# Fitting a nanobody to a DUF2442 domain

The surface this nanobody covers belongs to a DUF2442 domain-containing protein from Bacteroidota. It combines a helix and loops, with aromatic and aliphatic side chains lying among asparagines, lysines and glutamates.

Target sequence: MSVSNDIAIQNAAYLDGYRISILFNNGKNKIVDFSPFVTNNNKAALSKYKILSNFKKFEIGEGNIVWGKNWDLIFPVYELYQGKIKN

Starting nanobody: QVQLQESGGGLVQSGGSLRLSCAASRNISKFIRMGWYRQAPGNQRELVASIFYRGSTKYVDSVKGRFTISRDIAENTVYLQMNSLNPEDTAVYYCKGALFVDWDFDIYWGKGTQVTVSS

In silico complex, binder last:
Amino acid sequence: MSVSNDIAIQNAAYLDGYRISILFNNGKNKIVDFSPFVTNNNKAALSKYKILSNFKKFEIGEGNIVWGKNWDLIFPVYELYQGKIKN
Amino acid sequence: QVQLQESGGGLVQSGGSLRLSCAASRNISKFIRMGWYRQAPGNQRELVASIFYRGSTKYVDSVKGRFTISRDIAENTVYLQMNSLNPEDTAVYYCKGALFVDWDFDIYWGKGTQVTVSS
Repeated sequence: MSVSNDIAIQNAAYLDGYRISILFNNGKNKIVDFSPFVTNNNKAALSKYKILSNFKKFEIGEGNIVWGKNWDLIFPVYELYQGKIKN
Repeated sequence: QVQLQESGGGLVQSGGSLRLSCAASRNISKFIRMGWYRQAPGNQRELVASIFYRGSTKYVDSVKGRFTISRDIAENTVYLQMNSLNPEDTAVYYCKGALFVDWDFDIYWGKGTQVTVSS
């Protein structure tokens, strides 16, 4: 696959709170807590995703985690893989 | 902060073409996504087209095959080529940029440019 050299999120499953289990396209799995992103940020773009029912409606788009029909919120894979993730 | 400035709007007859430009004050390769939205009177602002940091594009169904989003990184500009325009394309077109740095997600909007398609 031509995309195998670029890290991408292959699958993601909601756990609890703001935690999501993420499978990368290289087979690595990681549990990520998004609460620092969602709860400690007063950006208007994030406000509706502080509500758990909206947070849970994420999808995988272009190898990133996305929210909303038009992907109005995007969390890029490069911040989750080999970047710093605060527990 | 980041400034986005649209240009290229105007009045055009049905079937015509326009090219919109969005000049950014920051290197556009730093944006996770840039795109075009439009808003007709009485409607909500809606996505038209976007381009992701790796170059892939997304279009709303009503413009597929007629509109093309592109970018020129050297000129810090995103374009929307609009062909086969019809009156339903009449709207204010807005440039949007999404910046993501160190878990901080910021959205920037241009002021908009009017596109009017006459029959």

Numbering runs sequentially along each chain rather than following an antibody scheme. At the start, the binder's CDR3 lies against target Phe37, Phe75 and Glu79, while CDR1 and CDR2 cover the area around target Glu62, Asn64, Trp71 and Pro76.

Every structure and binding outcome here is a computed prediction, with no measurement behind it. Each mutant makes its swaps in the best binder so far, the incumbent, and is compared with it.

## 1. I32V/K58R/F105Y

In the binder, CDR1's Ile32 rests on target Ile74 and Pro76, and CDR2's Lys58 grazes target Trp71. CDR3's Phe105 sits against target Phe37, Ala45 and Leu73.

Predicted binding is stronger, making this mutant the incumbent. Binder Val32 meets target Pro76 and Tyr78, and Arg58 settles on the Trp71 ring, a common partner for arginine. Tyr105 keeps the old packing and adds a hydrogen bond to the target's Asp72 backbone. Any of these could contribute.

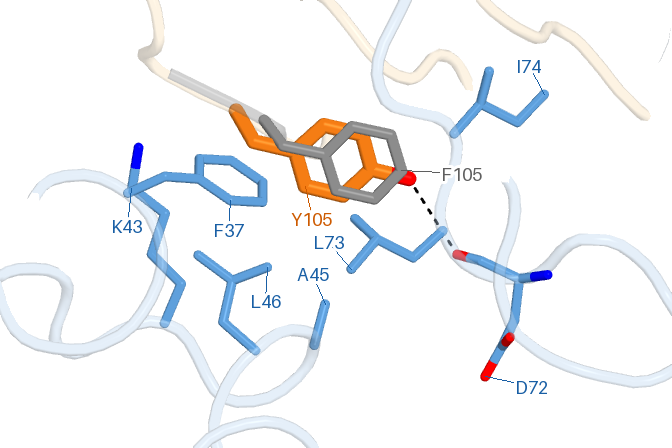
F105Y near target Phe37, Asp72 and Leu73, with the old side chain gray, the new one orange and target residues blue. In every panel, a dashed line is a polar contact in that particular model; the text follows the consensus of the predictions, so the two can differ.

## 2. Y105F/D106G

Binder Tyr105 has that bond to the target's Asp72 backbone, and its neighbor Asp106 forms a salt bridge with target Lys43.

Predicted affinity is lower, so the incumbent stays. Phe105 still finds target Phe37 and Leu73, but has no hydroxyl to bond with. Gly106 hardly reaches Lys43, and binder Asp104 loses its bridge to that lysine too. The missing polar contacts, or glycine's flexibility, may be the cost.

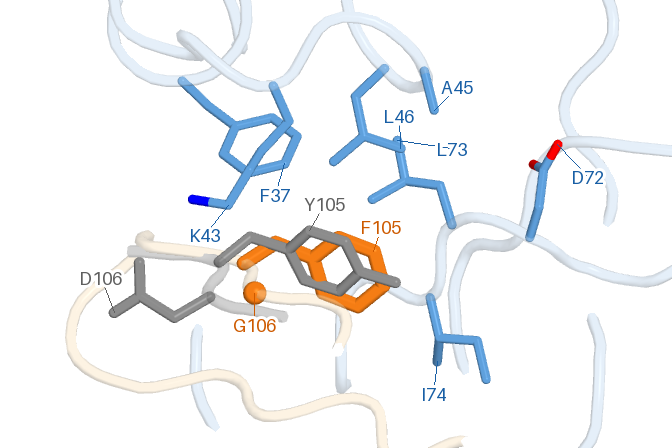
Y105F/D106G beside target Phe37, Lys43 and Asp72.

## 3. F52W/Y105Q

Binder Phe52, in CDR2, leans on target Trp71 and Ile74, while Tyr105 covers target Phe37, Ala45 and Leu73.

Predicted binding is essentially unchanged, and neither swap is kept. Trp52 extends to target Glu62. Gln105 gives up Phe37 and Ala45, but stays on Leu73 and hydrogen-bonds to the target backbone at Asp72 and Ile74. The new contacts may offset the lost packing.

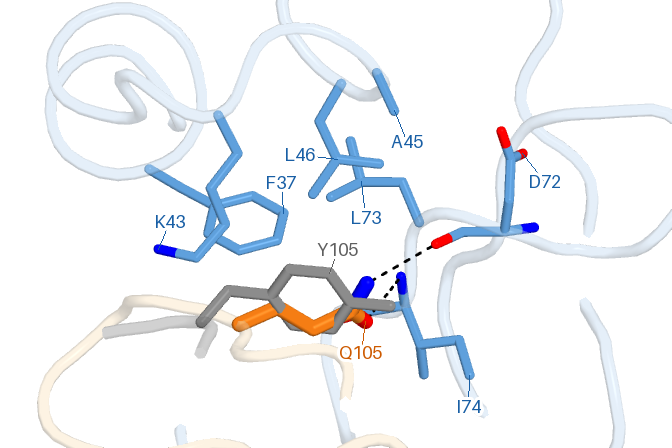
Y105Q among target Phe37, Asp72, Leu73 and Ile74.

## 4. K30R/F100R/V101I

Binder Lys30 and Val101 only brush target Tyr78 and Glu79, respectively. Binder Phe100 nestles against target Phe37, Phe75, Pro76 and Glu79.

Predicted binding is far weaker, with no reliable model of the complex, and the mutant is dropped. Two swaps are conservative, so suspicion falls on F100R, which puts a charge where a ring met largely nonpolar surface.

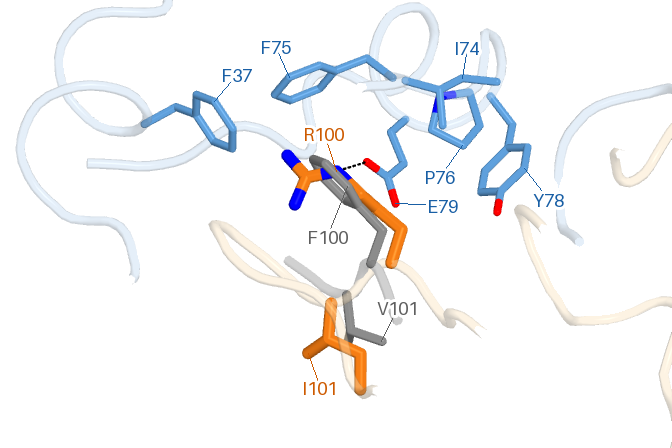
F100R/V101I with target Phe37, Phe75, Pro76 and Glu79.

## 5. F100S/W103V

Binder Phe100 and Trp103 share target Phe37, Phe75 and Glu79. Trp103 also reaches the target's Val32 and hydrogen-bonds to the Glu79 backbone.

The incumbent holds, as predicted affinity falls. Neither Ser100 nor Val103 keeps a stable contact with the target. Both are probably too small to cover what the rings did.

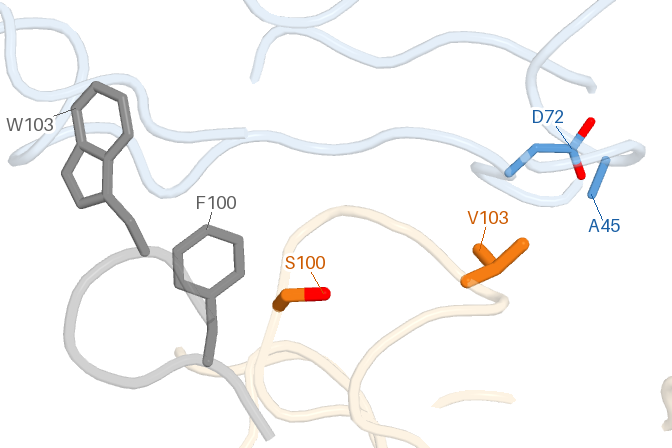
W103V/F100S near target Ala45 and Asp72, with the old binder laid onto the new pose.

## 6. Y53N/Y105M

CDR2's Tyr53 hydrogen-bonds to target Asn64 and lies against Asn64, Pro76 and Tyr78. Binder Tyr105 still spans target Phe37, Ala45 and Leu73.

This pair gives much weaker predicted binding and is set aside. Asn53 preserves the bond to Asn64 without the packing, and Met105 retains only Leu73. Lost ring surface at either position could be responsible.

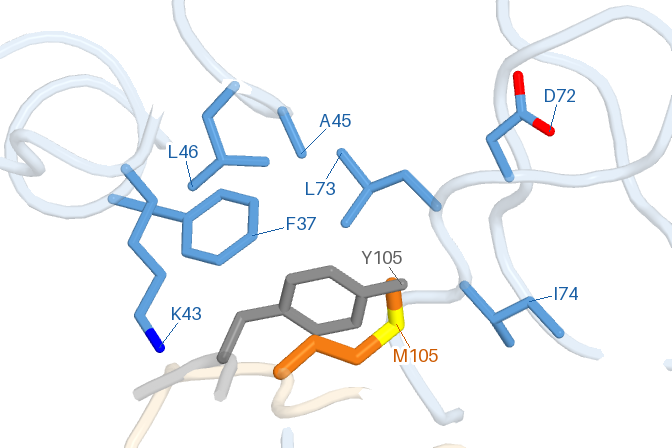
Y105M facing target Phe37, Ala45 and Leu73.

## 7. F52S/R58Q

Binder Phe52 and Arg58 both rest on target Trp71, with Phe52 also touching Ile74.

Predicted affinity stays about level, leaving the incumbent in place. Ser52 hydrogen-bonds to target Glu62, and Gln58 moves onto target Asn70. Packing on Trp71 seems replaceable when other contacts form nearby.

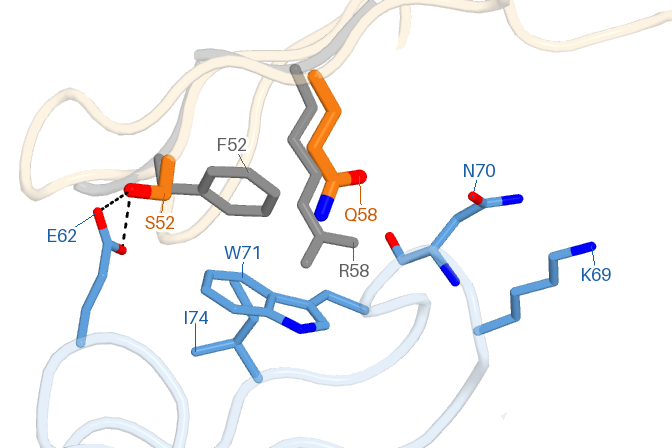
F52S/R58Q around target Glu62, Asn70 and Trp71.

## 8. Y53H/D106S

Binder Tyr53 bridges target Asn64, Pro76 and Tyr78, and binder Asp106 pairs with target Lys43.

Predicted binding weakens sharply, and the swaps are discarded. His53 only skims Asn64 and Pro76, while Ser106 scarcely meets Lys43. Removing Asp106 came with a smaller loss in mutant 2, which suggests that the shorter ring at 53 adds to the damage.

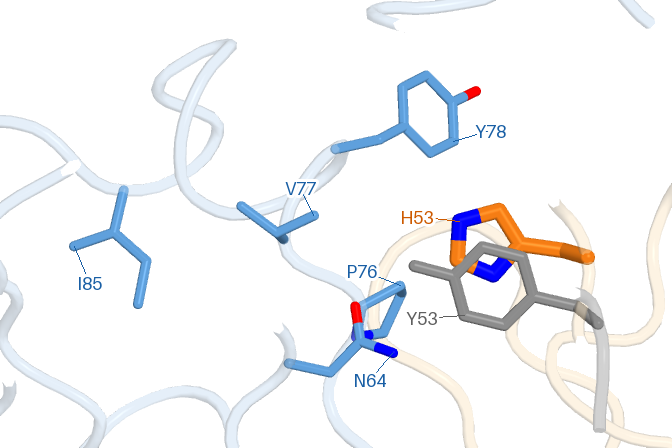
Y53H beside target Asn64, Pro76 and Tyr78.

## 9. V32N/Y53F

The binder's Val32 shares target Pro76 and Tyr78 with Tyr53, whose hydroxyl can supply the bond to target Asn64.

The result is far lower predicted affinity, so the incumbent remains. Asn32 makes only glancing contacts, and Phe53 leaves its old partners to graze target Glu62. The hydroxyl may hold the ring in place, though a polar residue at 32 could also unsettle this patch.

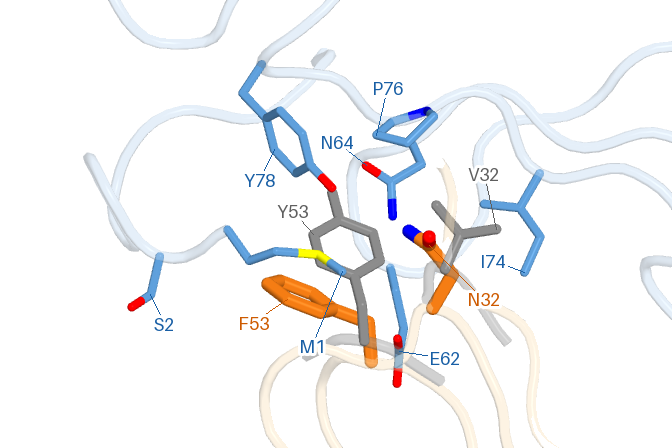
Y53F/V32N near target Glu62, Asn64, Pro76 and Tyr78.

## 10. R58Y/W103Y

Binder Arg58 lies on target Trp71. Binder Trp103 contacts the target's Val32, Phe37, Phe75 and Glu79.

Much weaker predicted binding rules this mutant out. Tyr58 finds no lasting partner. Tyr103 keeps target Phe75 but turns toward Lys84 and Ile85, bonding to their backbone. Since Arg58 was replaced without net loss in mutant 7, the likelier problem is that tyrosine cannot fill the tryptophan's place.

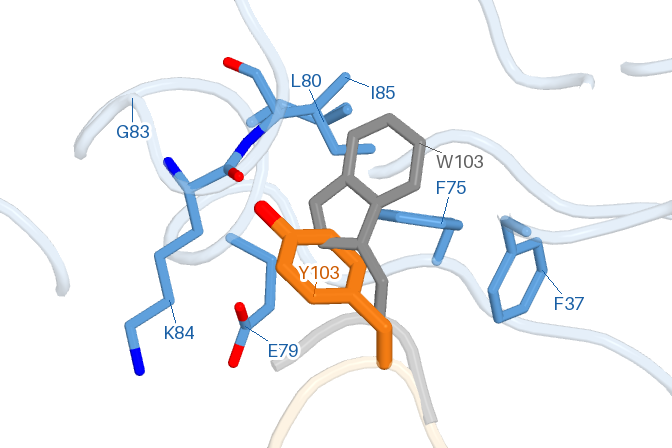
W103Y with target Phe37, Phe75, Lys84 and Ile85.

## 11. R54Y/Y105L

CDR2's Arg54 hydrogen-bonds to the target backbone at Ile7 and Glu62. Binder Tyr105 combines nonpolar packing with its bond to the target's Asp72 backbone.

Predicted affinity rises, and this becomes the incumbent. Tyr54 both lies against target Glu62 and hydrogen-bonds to it. Leu105 fits against target Phe37 and Leu46, a good chemical match. The gain cannot be split between them, but the Asp72 bond appears dispensable.

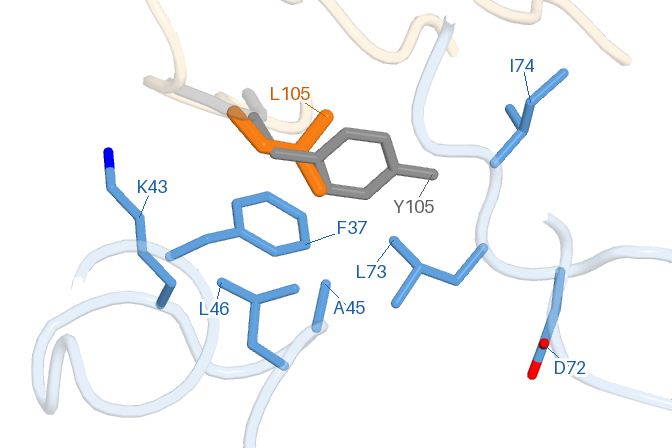
Y105L against target Phe37 and Leu46.

## 12. Y54R/L105N

Binder Tyr54 now sits on target Glu62, and Leu105 on target Phe37 and Leu46.

Predicted binding drops steeply, and the incumbent is retained. The binder shifts on the target, with Arg54 bonding to the backbone at target Asn5 and Ile7. Asn105 abandons Phe37 and Leu46 for Leu73 and Ile74. Earlier incumbents carried Arg54, so the short, polar asparagine is the stronger suspect.

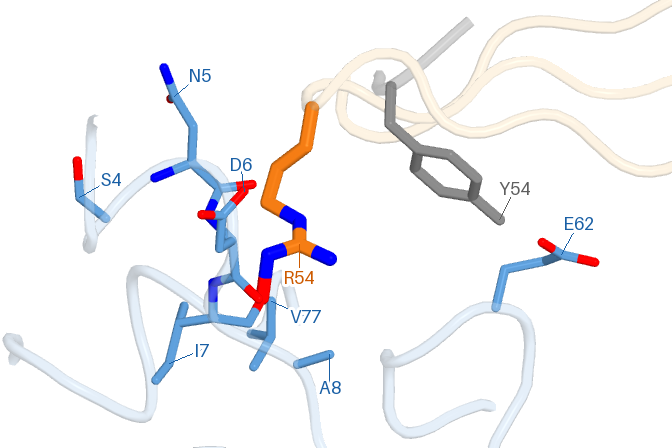
Y54R near target Asn5, Ile7 and Glu62.

## 13. K30R/S56D/L105I

Binder Lys30 has no regular target partner, CDR2's Ser56 hydrogen-bonds to target Glu62, and Leu105 touches target Phe37 and Leu46.

No dependable pose emerges, and with predicted affinity far lower, the mutant is dropped. Asp56 would put a negative charge beside Glu62, and isoleucine's branch near the backbone might fit poorly at 105. Without a pose, both ideas are guesses.

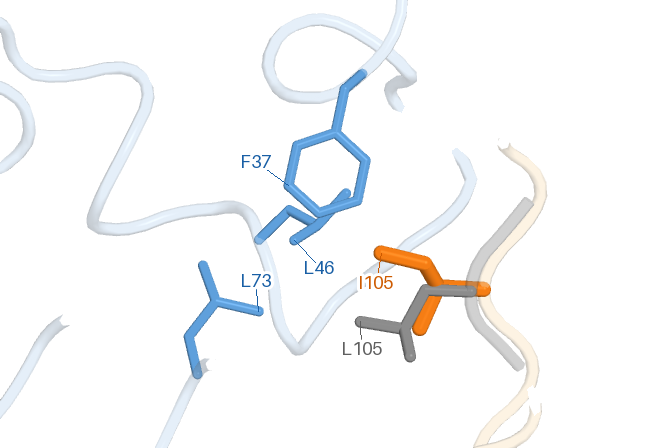
L105I beside target Phe37, Leu46 and Leu73, with the mutant laid onto the incumbent's pose.

## 14. R33T/Y53D/D102E

CDR1's Arg33 lightly touches target Asn70, Trp71, Asp72 and Ile74. Binder Tyr53 holds target Asn64, Pro76 and Tyr78, while CDR3's Asp102 has no consistent contact.

Predicted binding is much weaker, with no trustworthy pose, so nothing carries forward. Losing Tyr53 is a plausible cause. The swaps also make the binder more negative near acidic target residues.

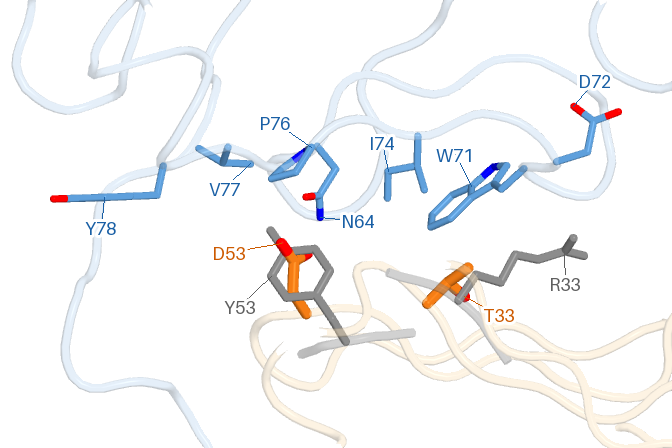
Y53D/R33T with target Asn64, Trp71, Asp72 and Pro76.

## 15. F100L/L105P

Binder Phe100 presses on target Phe75, Pro76 and Glu79, and Leu105 on target Phe37 and Leu46.

The incumbent stands: predicted affinity is far lower, and the mutant cannot be placed with confidence. Leucine offers less flat surface than phenylalanine, and proline may distort CDR3, but there are no contacts to tell these explanations apart.

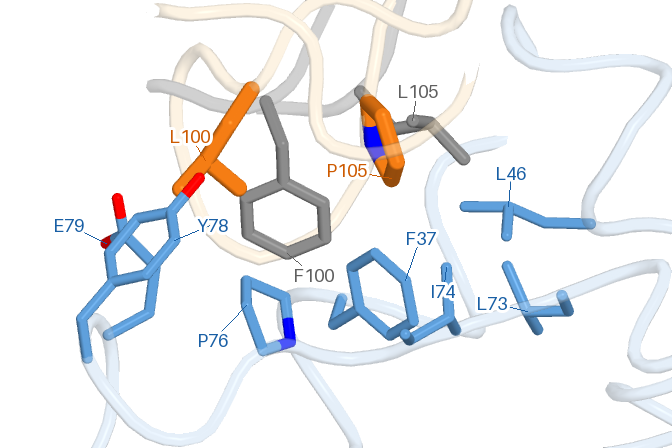
F100L/L105P near target Phe37, Leu46 and Pro76, with the mutant laid onto the incumbent's pose.

## 16. A98M/L105F

Binder Ala98, in CDR3, makes no sustained target contact, while Leu105 meets target Phe37 and Leu46.

Stronger predicted binding makes this the new incumbent. Phe105 covers target Phe37, Leu46, Leu73 and Phe75, and its backbone hydrogen-bonds to Lys43. Met98 just brushes target Leu46 and Asp72. The ring probably fills this nonpolar hollow better than leucine, though methionine may help position it.

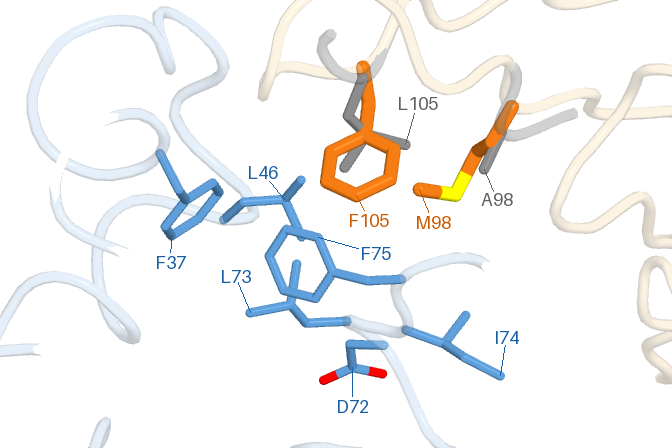
L105F/A98M among target Phe37, Leu46, Leu73 and Phe75.

## 17. Y54N/F105N

Binder Tyr54 lies along target Glu62 and Asn64, bonding to the glutamate. Binder Phe105 occupies the hollow between target Phe37, Leu46, Leu73 and Phe75.

Predicted affinity plunges, and the incumbent is kept. Asn54 barely reaches Glu62. Asn105 keeps Leu73 and bonds to the target's Ile74 backbone, much as in mutant 12. Both asparagines seem too short to replace the rings' packing.

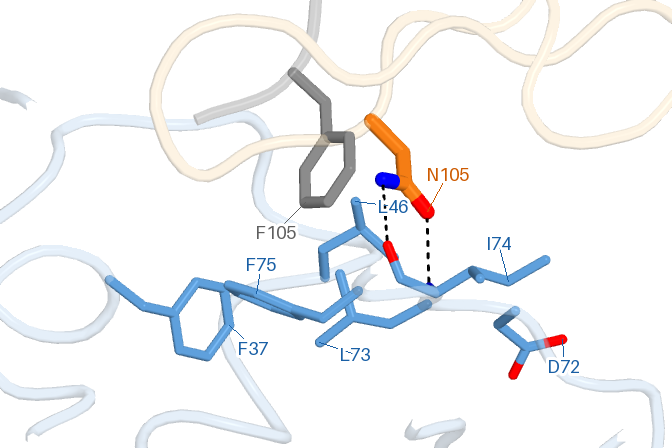
F105N facing target Phe37, Leu73, Ile74 and Phe75.

## What this target wants

Mutant 16 is the best design overall, with a confidently modelled interface and far stronger predicted binding than the start. It carries I32V/R54Y/K58R/A98M, and position 105 is back to its original phenylalanine.

Final nanobody: QVQLQESGGGLVQSGGSLRLSCAASRNISKFVRMGWYRQAPGNQRELVASIFYYGSTRYVDSVKGRFTISRDIAENTVYLQMNSLNPEDTAVYYCKGMLFVDWDFDIYWGKGTQVTVSS

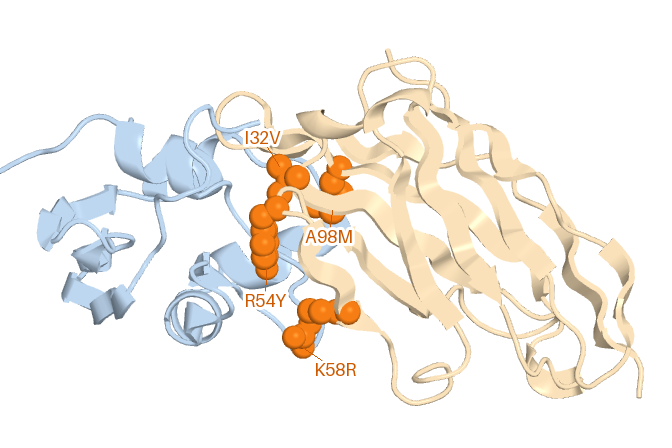
The final complex, with the target pale blue, the binder pale orange and side chains that differ from the start as orange spheres.

The predictions favor large nonpolar side chains in CDR3. Binder Phe100 covers target Phe75 and Pro76, and Trp103 spreads across the target's Val32, Phe34, Pro36, Phe37, Phe75 and Leu80. Binder position 105 does best with phenylalanine alongside Met98. Leucine and tyrosine also serve there, and glutamine is tolerated in company with Trp52.

In CDR2, they favor side chains that both pack and hydrogen-bond: binder Tyr53 at target Asn64 and Pro76, and Tyr54 at target Glu62, with Ser56 bonding to the same glutamate. Binder positions 52 and 58 allow more variety, and a small nonpolar residue suits 32.

Avoid replacing binder Tyr53, Phe100, Trp103 or Asp106, or putting asparagine at 105, since every mutant that does so has weaker predicted binding. Proline at 105 and an acid facing target Glu62 also look risky. All of these swaps come in combinations, so each individual preference remains an inference.